The target was the bacterial nucleoid occlusion factor SlmA: MTNTRPTNRAQSILETLAKMLEEIDSRPVTTAALAKKVGVSEAALYRHFPSKGRMYRGLIEFIEESLYTHLRRILDETKDAEARCGKILSLYLGFAETNPGLCRVLNGDALCSEKPELRRRARKINASMETQLKQVFREAMFNDARPLPATESARLLMSVALGRVNQYIASDFKVLPTEEWHEQWALLSSLLFENLDRNN

The starting antibody Fv, with its heavy (HC) and light (LC) chains each numbered sequentially: VH: QVQLVQSGAEVVKPGASVKVSCKASGYTFTRYYMHWVRQAPGQGLEWIGSIYARSGDTNYAQKFQGRATLTVDTSISTAYMELSRLRSDDTAVYYCTRLSSSYYGYLDVWGKGTTVTVSS VL: DIVMTQTPLSLSVTPGQPASISCKSSQSYVDVLVGTYLSWYLQKPGQSPQSLIYKISNRVSGVPDRFSGSGSGTDFTLKISRVEAEDVGVYYCGQDNIFEITFGSGTKVEIK

Here is the predicted structure of the unmutated complex.
Amino acid sequence: MTNTRPTNRAQSILETLAKMLEEIDSRPVTTAALAKKVGVSEAALYRHFPSKGRMYRGLIEFIEESLYTHLRRILDETKDAEARCGKILSLYLGFAETNPGLCRVLNGDALCSEKPELRRRARKINASMETQLKQVFREAMFNDARPLPATESARLLMSVALGRVNQYIASDFKVLPTEEWHEQWALLSSLLFENLDRNN
Amino acid sequence: QVQLVQSGAEVVKPGASVKVSCKASGYTFTRYYMHWVRQAPGQGLEWIGSIYARSGDTNYAQKFQGRATLTVDTSISTAYMELSRLRSDDTAVYYCTRLSSSYYGYLDVWGKGTTVTVSS
Amino acid sequence: DIVMTQTPLSLSVTPGQPASISCKSSQSYVDVLVGTYLSWYLQKPGQSPQSLIYKISNRVSGVPDRFSGSGSGTDFTLKISRVEAEDVGVYYCGQDNIFEITFGSGTKVEIK
Repeated sequence: MTNTRPTNRAQSILETLAKMLEEIDSRPVTTAALAKKVGVSEAALYRHFPSKGRMYRGLIEFIEESLYTHLRRILDETKDAEARCGKILSLYLGFAETNPGLCRVLNGDALCSEKPELRRRARKINASMETQLKQVFREAMFNDARPLPATESARLLMSVALGRVNQYIASDFKVLPTEEWHEQWALLSSLLFENLDRNN
Repeated sequence: QVQLVQSGAEVVKPGASVKVSCKASGYTFTRYYMHWVRQAPGQGLEWIGSIYARSGDTNYAQKFQGRATLTVDTSISTAYMELSRLRSDDTAVYYCTRLSSSYYGYLDVWGKGTTVTVSS
Repeated sequence: DIVMTQTPLSLSVTPGQPASISCKSSQSYVDVLVGTYLSWYLQKPGQSPQSLIYKISNRVSGVPDRFSGSGSGTDFTLKISRVEAEDVGVYYCGQDNIFEITFGSGTKVEIK
């Protein structure tokens, strides 16, 4: 990674901010502390980002691009509802696992002292993931003779994923979001997709 | 007992096609991906592609795109791999193998392999 | 375009001695985001491959505890604490990135 693509200053600032969010200390990150950690002046930070809020917006944009781009690829290459849901949730949990500091952006903890629109945008990411899961169930109902409870099923799956990410954060990033996920998915998918098969 | 039983050895001429079958038993066939992997004599494992048994969704390795065709017949729990425009370097043992889950994971059950020999 | 590089290509081990096999994944953006599903397989002479380790470090049921897997990022290791005669064969790492599976080149393990 490091030898194939140079890291620009703006990206380095955002990566350092995300890393600082992994720390147990609940105090807000200050621009002074961030500048020290990056190894630049605060003035240099403000040249790239006019406010801390703009830095957090940059992190939110990275989360959106990472999740939505790969979500679209999953949907393009996979048509089965069970396989789609498994892949979408694995994408979400894997993203959280490899980006612990960004989990605090996703749940809003890192955004408490920022403008409310940033917290709303972060919440919209999770809402969008749930909406996409609902659409997957809705399309399966069209292909089957009988409809699935799309809203309830999507809410169940998203609730499980959010719970695992919350356990990750609450354990100081020790209980991994993907730990024994394969086994839990086998239980959930049997409940959601096999029961539908019997009703048909 | 999960089992994957493959069709017998094939000897085919260059330019022809071959279709290998893989009959599954002991599990819910429609809830799993089937993968196909080949191994040329003295060589390593090479992934060909996958198919989801319920939907027929396929993914292929770039090398095999346009030559390999994966299908299933769910009424007899059987997967098929067809490889067209065969060349001598397609001589290999072809394995069907089941993915451990409905989405991604590891290859937990393997067939015994089908030897395909391409000779003039 | 993922390449899995295994080292060494072959390994000759005195019975009862340890063995260590390395697998290095070429980095891709998808692998960074999804997390790694890296597994290890053994192909004994004349047999189909069999799974040993799934998701980096979990032993498949029935696999002896002398086998262990470890690693993170792009670097992974399979260790055999004491090699036995039944451990002879070719070891492959394999990675699933949700879209495709990629195998390493293989490591042949022999007994001296």

All structures and changes in binding described here were predicted by computation, not measured.

## Mutant 1: HC57 and LC98

The mutations were HC D57R/LC I98F, and predicted binding worsened sharply. In the parent, HC Asp57 had hydrogen-bonded to the backbone of target Lys79 and Asp80, while LC Ile98 lay against target Lys87 and Ser90. The mutant could not be placed reliably. Charge reversal near lysines or the bulkier ring might have been responsible.

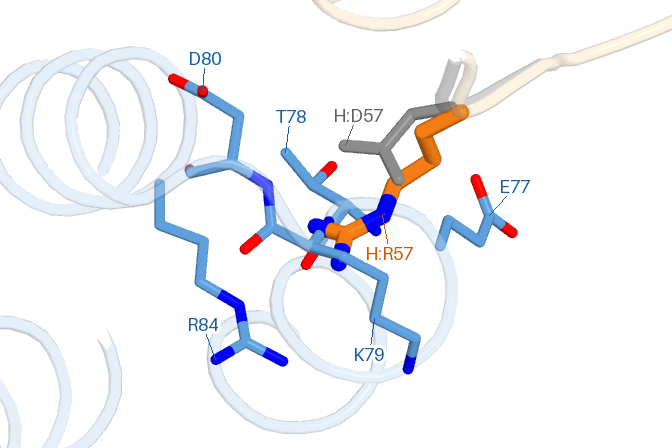
HC D57R laid onto the parent's pose near target Thr78, Lys79 and Asp80, with the old side chain gray, the new one orange and target residues blue. Dashes in these pictures mark polar contacts in a single prediction; some don't hold up in repeat predictions, and the text doesn't count them.

## Mutant 2: HC55

Making HC S55D sent predicted binding far down. HC Ser55 had rested against target Asp80, and the mutant found no dependable pose. Repulsion between neighboring carboxylates was a likely cause.

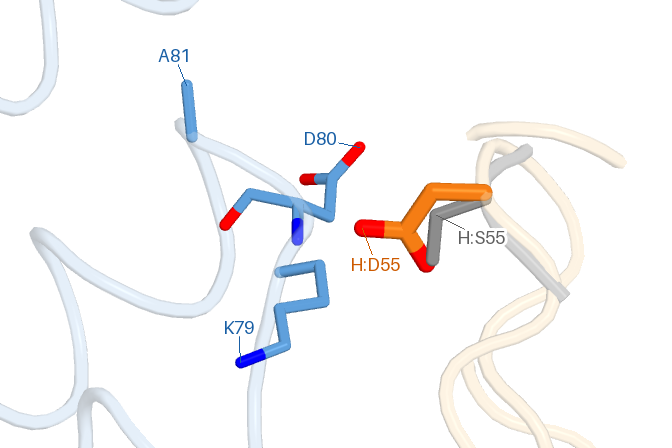
HC S55D laid onto the parent's pose beside target Lys79, Asp80 and Ala81.

## Mutant 3: LC29

LC Y29F gave a predicted affinity gain and became the parent. LC Tyr29 had hydrogen-bonded to target Ser66 and touched His70. In a shifted pose, the phenylalanine instead met target Gln11, Glu15 and Phe62. Losing the hydroxyl may have freed the ring to settle beside another aromatic.

HC Arg31 also traded its salt bridge to target Glu82 for contact with Ala186. HC Tyr32 reached target His182, HC Ser55 gained a hydrogen bond to target Asp80, and HC Tyr33 lost its bond to target Lys87.

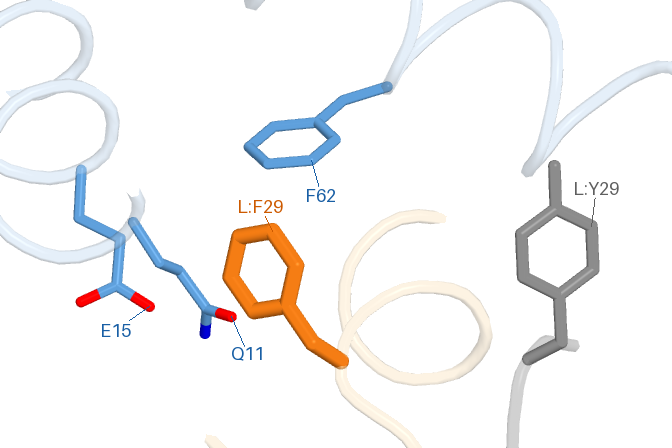
LC Y29F near target Gln11, Glu15 and Phe62, with the old binder laid onto the new pose.

## Mutant 4: HC55 and LC35

For HC S55M/LC G35S, the prediction was weaker binding. HC Met55 touched target Asp80 but could not replace the serine's hydrogen bond. LC Ser35 pressed against target Gly94, which the glycine had only grazed. The pose moved, and either the lost bond or the added bulk could have mattered.

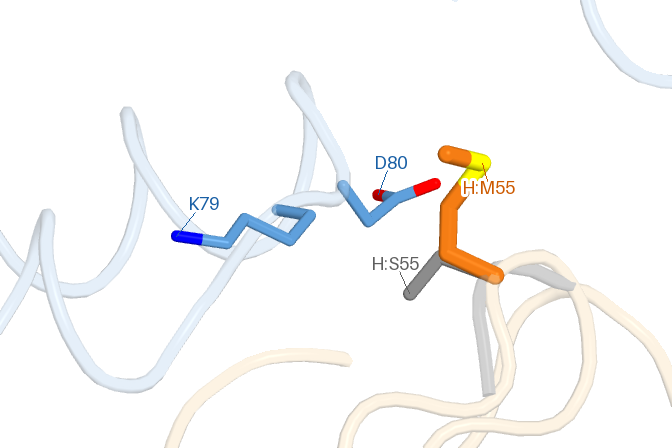
HC S55M near target Lys79 and Asp80, with the old binder laid onto the new pose.

## Mutant 5: LC31 and LC99

Introducing LC D31Q/LC F99D lowered predicted binding steeply. LC Asp31 had hydrogen-bonded to target His70, and LC Phe99 had covered target His70, Arg73 and Ile74. No convincing pose remained. Replacing a broad nonpolar ring with a small charged group was plausibly costly, although the glutamine may have contributed.

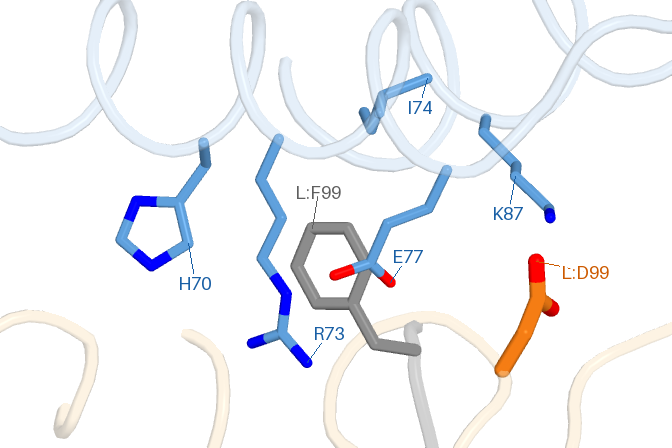
LC F99D laid onto the parent's pose near target His70, Arg73 and Ile74.

## Mutant 6: LC36

LC T36N produced a predicted affinity loss. The threonine had brushed target Thr98, whereas the asparagine held no lasting contact. The pose shifted, restoring the HC Arg31 salt bridge to target Glu82 and the HC Tyr33 bond to target Lys87, but separating HC Tyr32 from target His182 and breaking the HC Ser55 bond to target Asp80. The loss may have reflected this repositioning.

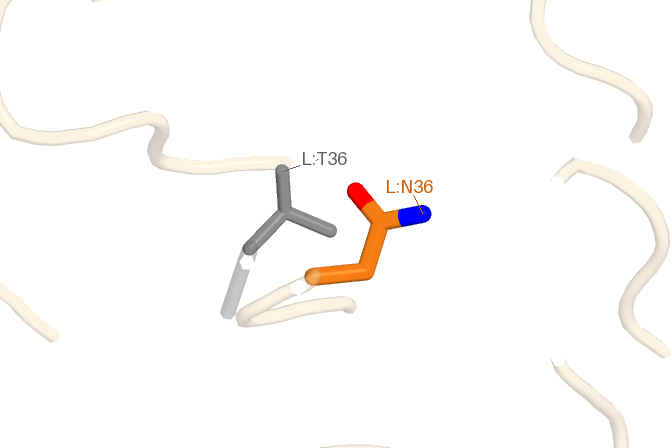
LC T36N, with the old binder laid onto the new pose and no target residue close enough to draw.

## Mutant 7: HC57 and LC33

With HC D57P/LC L33F, predicted binding worsened. HC Asp57 had touched target Ala83 and formed a salt bridge with Lys87; proline merely leaned on Asp80. At LC33, phenylalanine kept the contact with target Phe62 and the backbone bond to Asn99, exchanging Ser66 for Glu15 and Leu102. The missing salt bridge was a plausible cause, though not isolated.

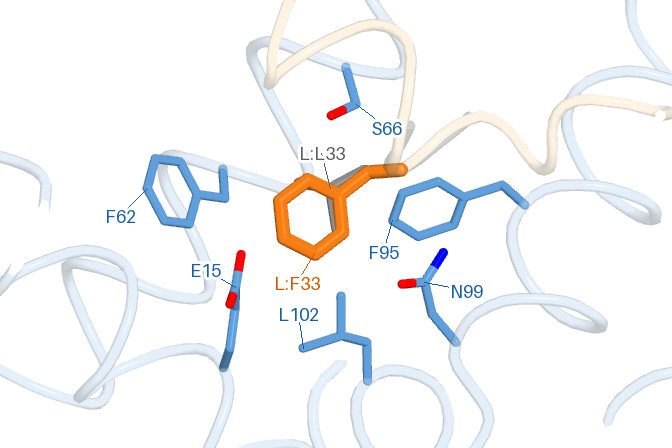
LC L33F among target Glu15, Phe62, Ser66 and Leu102.

## Mutant 8: LC99

Making LC F99L drove predicted binding far down. Leucine still reached target Arg73 and Ile74 and added Glu77, but lost His70. The HC Asp57 salt bridge to target Lys87 also disappeared. Hydrophobicity alone seemed insufficient here, suggesting that the site suited a flat aromatic ring.

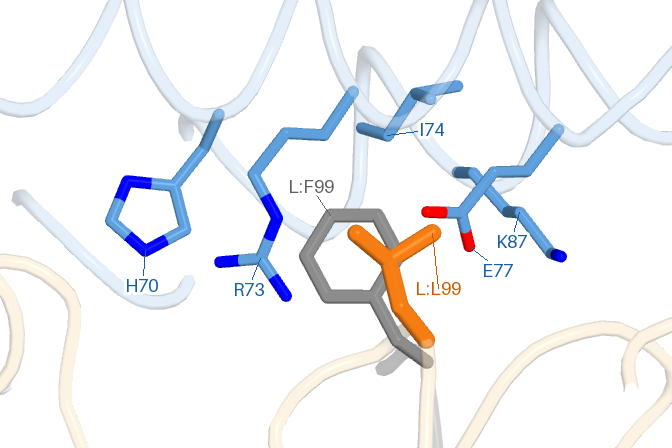
LC F99L beside target His70, Arg73, Ile74 and Glu77.

## Mutant 9: HC59 and LC34

HC N59L/LC V34N brought a predicted drop in affinity. HC Asn59 had hydrogen-bonded to target Lys87, which a leucine side chain cannot do, and the replacement lay against Glu77. LC Val34 had nestled among target Ser66, His70 and Leu91, with backbone bonds to Ser66 and Phe95. In the shifted pose, the asparagine only skimmed target Thr98. Both swaps appeared to mismatch their sites in polarity.

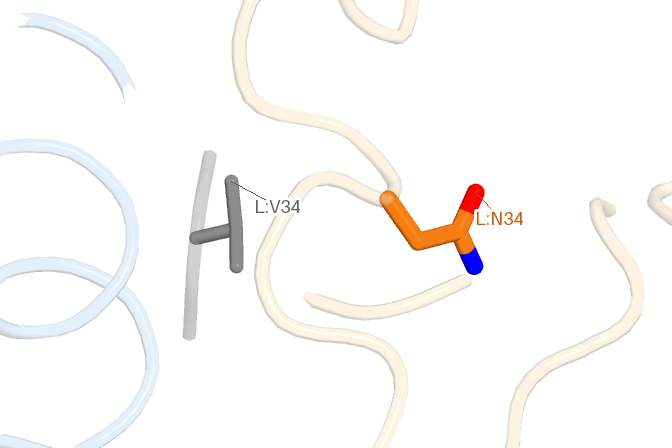
LC V34N, with the old binder laid onto the new pose and no target residue close enough to draw.

## Mutant 10: LC36 and LC96

The pair was LC T36N/LC D96H, and predicted binding improved, making this the parent. LC Asn36 now sat against target Thr98, which threonine had scarcely reached. Neither aspartate nor histidine at LC96 held a steady target contact. Elsewhere, HC Tyr103 traded target Ala83 and Trp185 for Ser90, and HC Ser55 lost its bond to target Asp80.

Because T36N alone had been unfavorable, His96 appeared to help indirectly, perhaps by altering how the loops sat. It was never tried without Asn36.

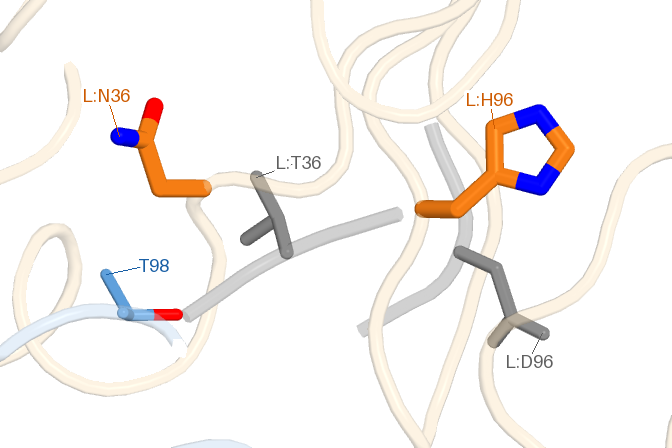
LC T36N/LC D96H with target Thr98.

## Mutant 11: LC34

Making LC V34F left predicted binding about level, so the parent stayed. The ring kept valine's contacts with target His70 and Leu91 but lost Phe95, and LC Asn36 parted from target Thr98. The site seemed to tolerate a larger nonpolar group without rewarding it.

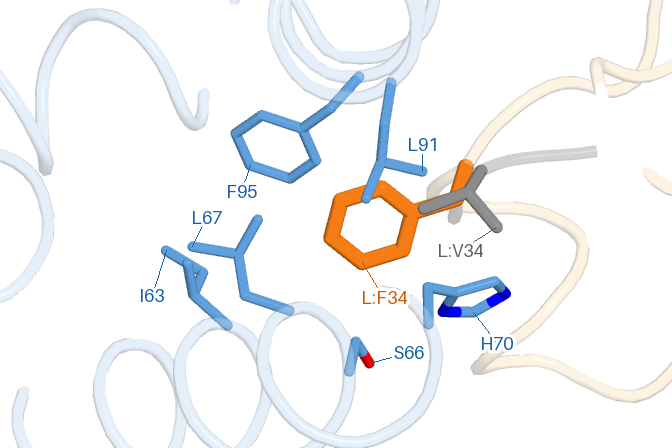
LC V34F near target His70, Leu91 and Phe95.

## Mutant 12: HC57 and HC59

HC D57V/HC N59Q gave a large predicted affinity loss. HC Val57 touched target Asp80 and Ala83 but could not form aspartate's salt bridge with Lys87. HC Gln59, longer than asparagine, lost the hydrogen bond to that same lysine and made only glancing contacts. Removing both polar partners of Lys87 probably explained the loss.

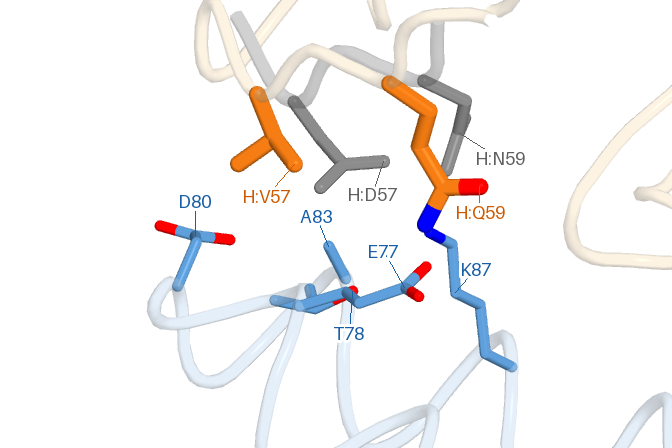
HC D57V/HC N59Q near target Asp80, Ala83 and Lys87.

## Mutant 13: HC104 and LC33

Under HC Y104F/LC L33F, predicted binding held, and the parent was retained. HC Phe104 kept tyrosine's contact with target Ser90 and exchanged Gly94 for Thr178 and Trp181. LC Phe33, like leucine, touched target Phe62, Ser66 and Phe95, but lacked the backbone bond to Asn99. Both conservative changes seemed tolerable, which pointed toward the proline in mutant 7, though that had a different parent.

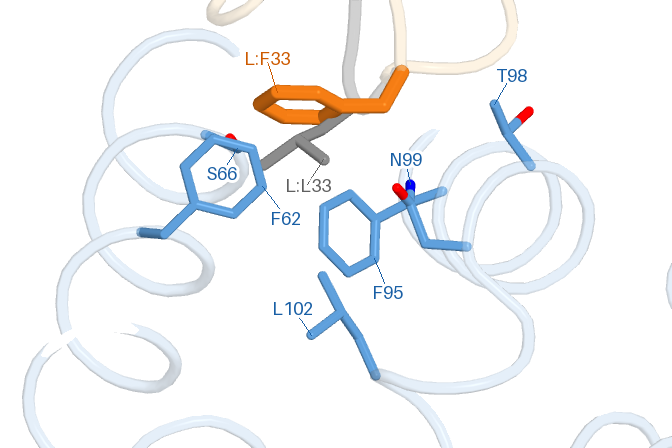
LC L33F near target Phe62, Ser66, Phe95 and Asn99.

## Mutant 14: HC54

Making HC R54V barely moved predicted binding, and it was not carried forward. HC Arg54 had formed a salt bridge with target Glu82 while sitting close to the like charge of Arg198. Valine hardly reached either. Lost attraction and relieved repulsion may have cancelled.

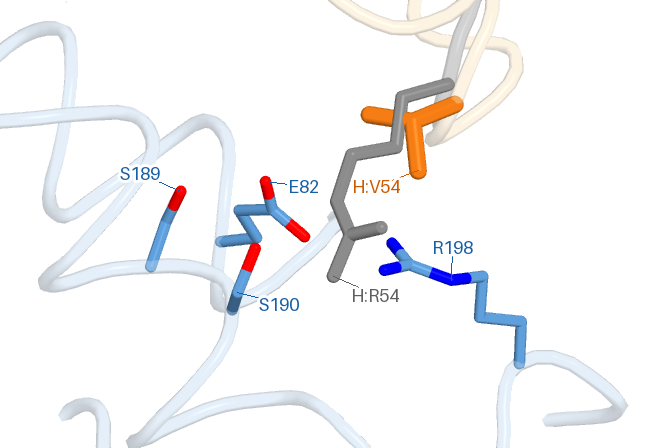
HC R54V near target Glu82 and Arg198.

## Mutant 15: LC33

LC L33M gave predicted affinity on a par with the parent and was not kept. Methionine retained the contact with target Phe95 and the backbone bond to Asn99, and lay against Asn99 while leaving Phe62 and Ser66. This patch appeared to accept several nonpolar shapes.

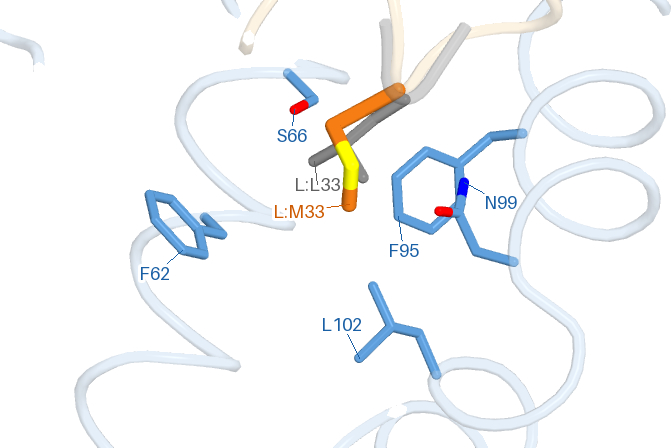
LC L33M near target Phe62, Phe95 and Asn99.

## What the predictions favored

The best design was mutant 10, carrying LC Y29F/T36N/D96H, and it was predicted to bind far better than the starting antibody: VH: QVQLVQSGAEVVKPGASVKVSCKASGYTFTRYYMHWVRQAPGQGLEWIGSIYARSGDTNYAQKFQGRATLTVDTSISTAYMELSRLRSDDTAVYYCTRLSSSYYGYLDVWGKGTTVTVSS VL: DIVMTQTPLSLSVTPGQPASISCKSSQSFVDVLVGNYLSWYLQKPGQSPQSLIYKISNRVSGVPDRFSGSGSGTDFTLKISRVEAEDVGVYYCGQHNIFEITFGSGTKVEIK

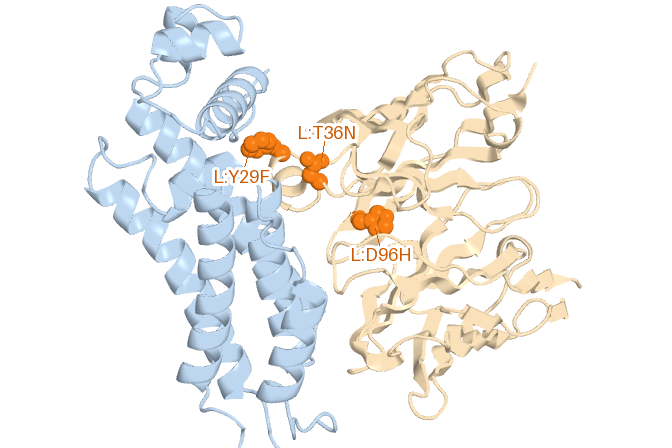
The final complex, with the target pale blue, the binder pale orange and the changed side chains as orange spheres.

The predictions favored aromatic rings at two LC positions: Phe29 against target Gln11, Glu15 and Phe62, and Phe99 across target His70, Arg73 and Ile74. The target surface around Phe62, Leu91 and Phe95 suited nonpolar side chains at LC33 and LC34, with latitude in size. LC Asn36 was favored only alongside His96.

Target Lys87 appeared to want short polar partners, an aspartate at HC57 and an asparagine at HC59, although neither was mutated alone. HC Tyr103 and Tyr104 covered the target helix around Ser90, while the salt bridge from HC Arg54 seemed dispensable.

The predictions argued against an acid at HC55 beside target Asp80, a smaller side chain at LC99, and stripping target Lys87 of its polar partners.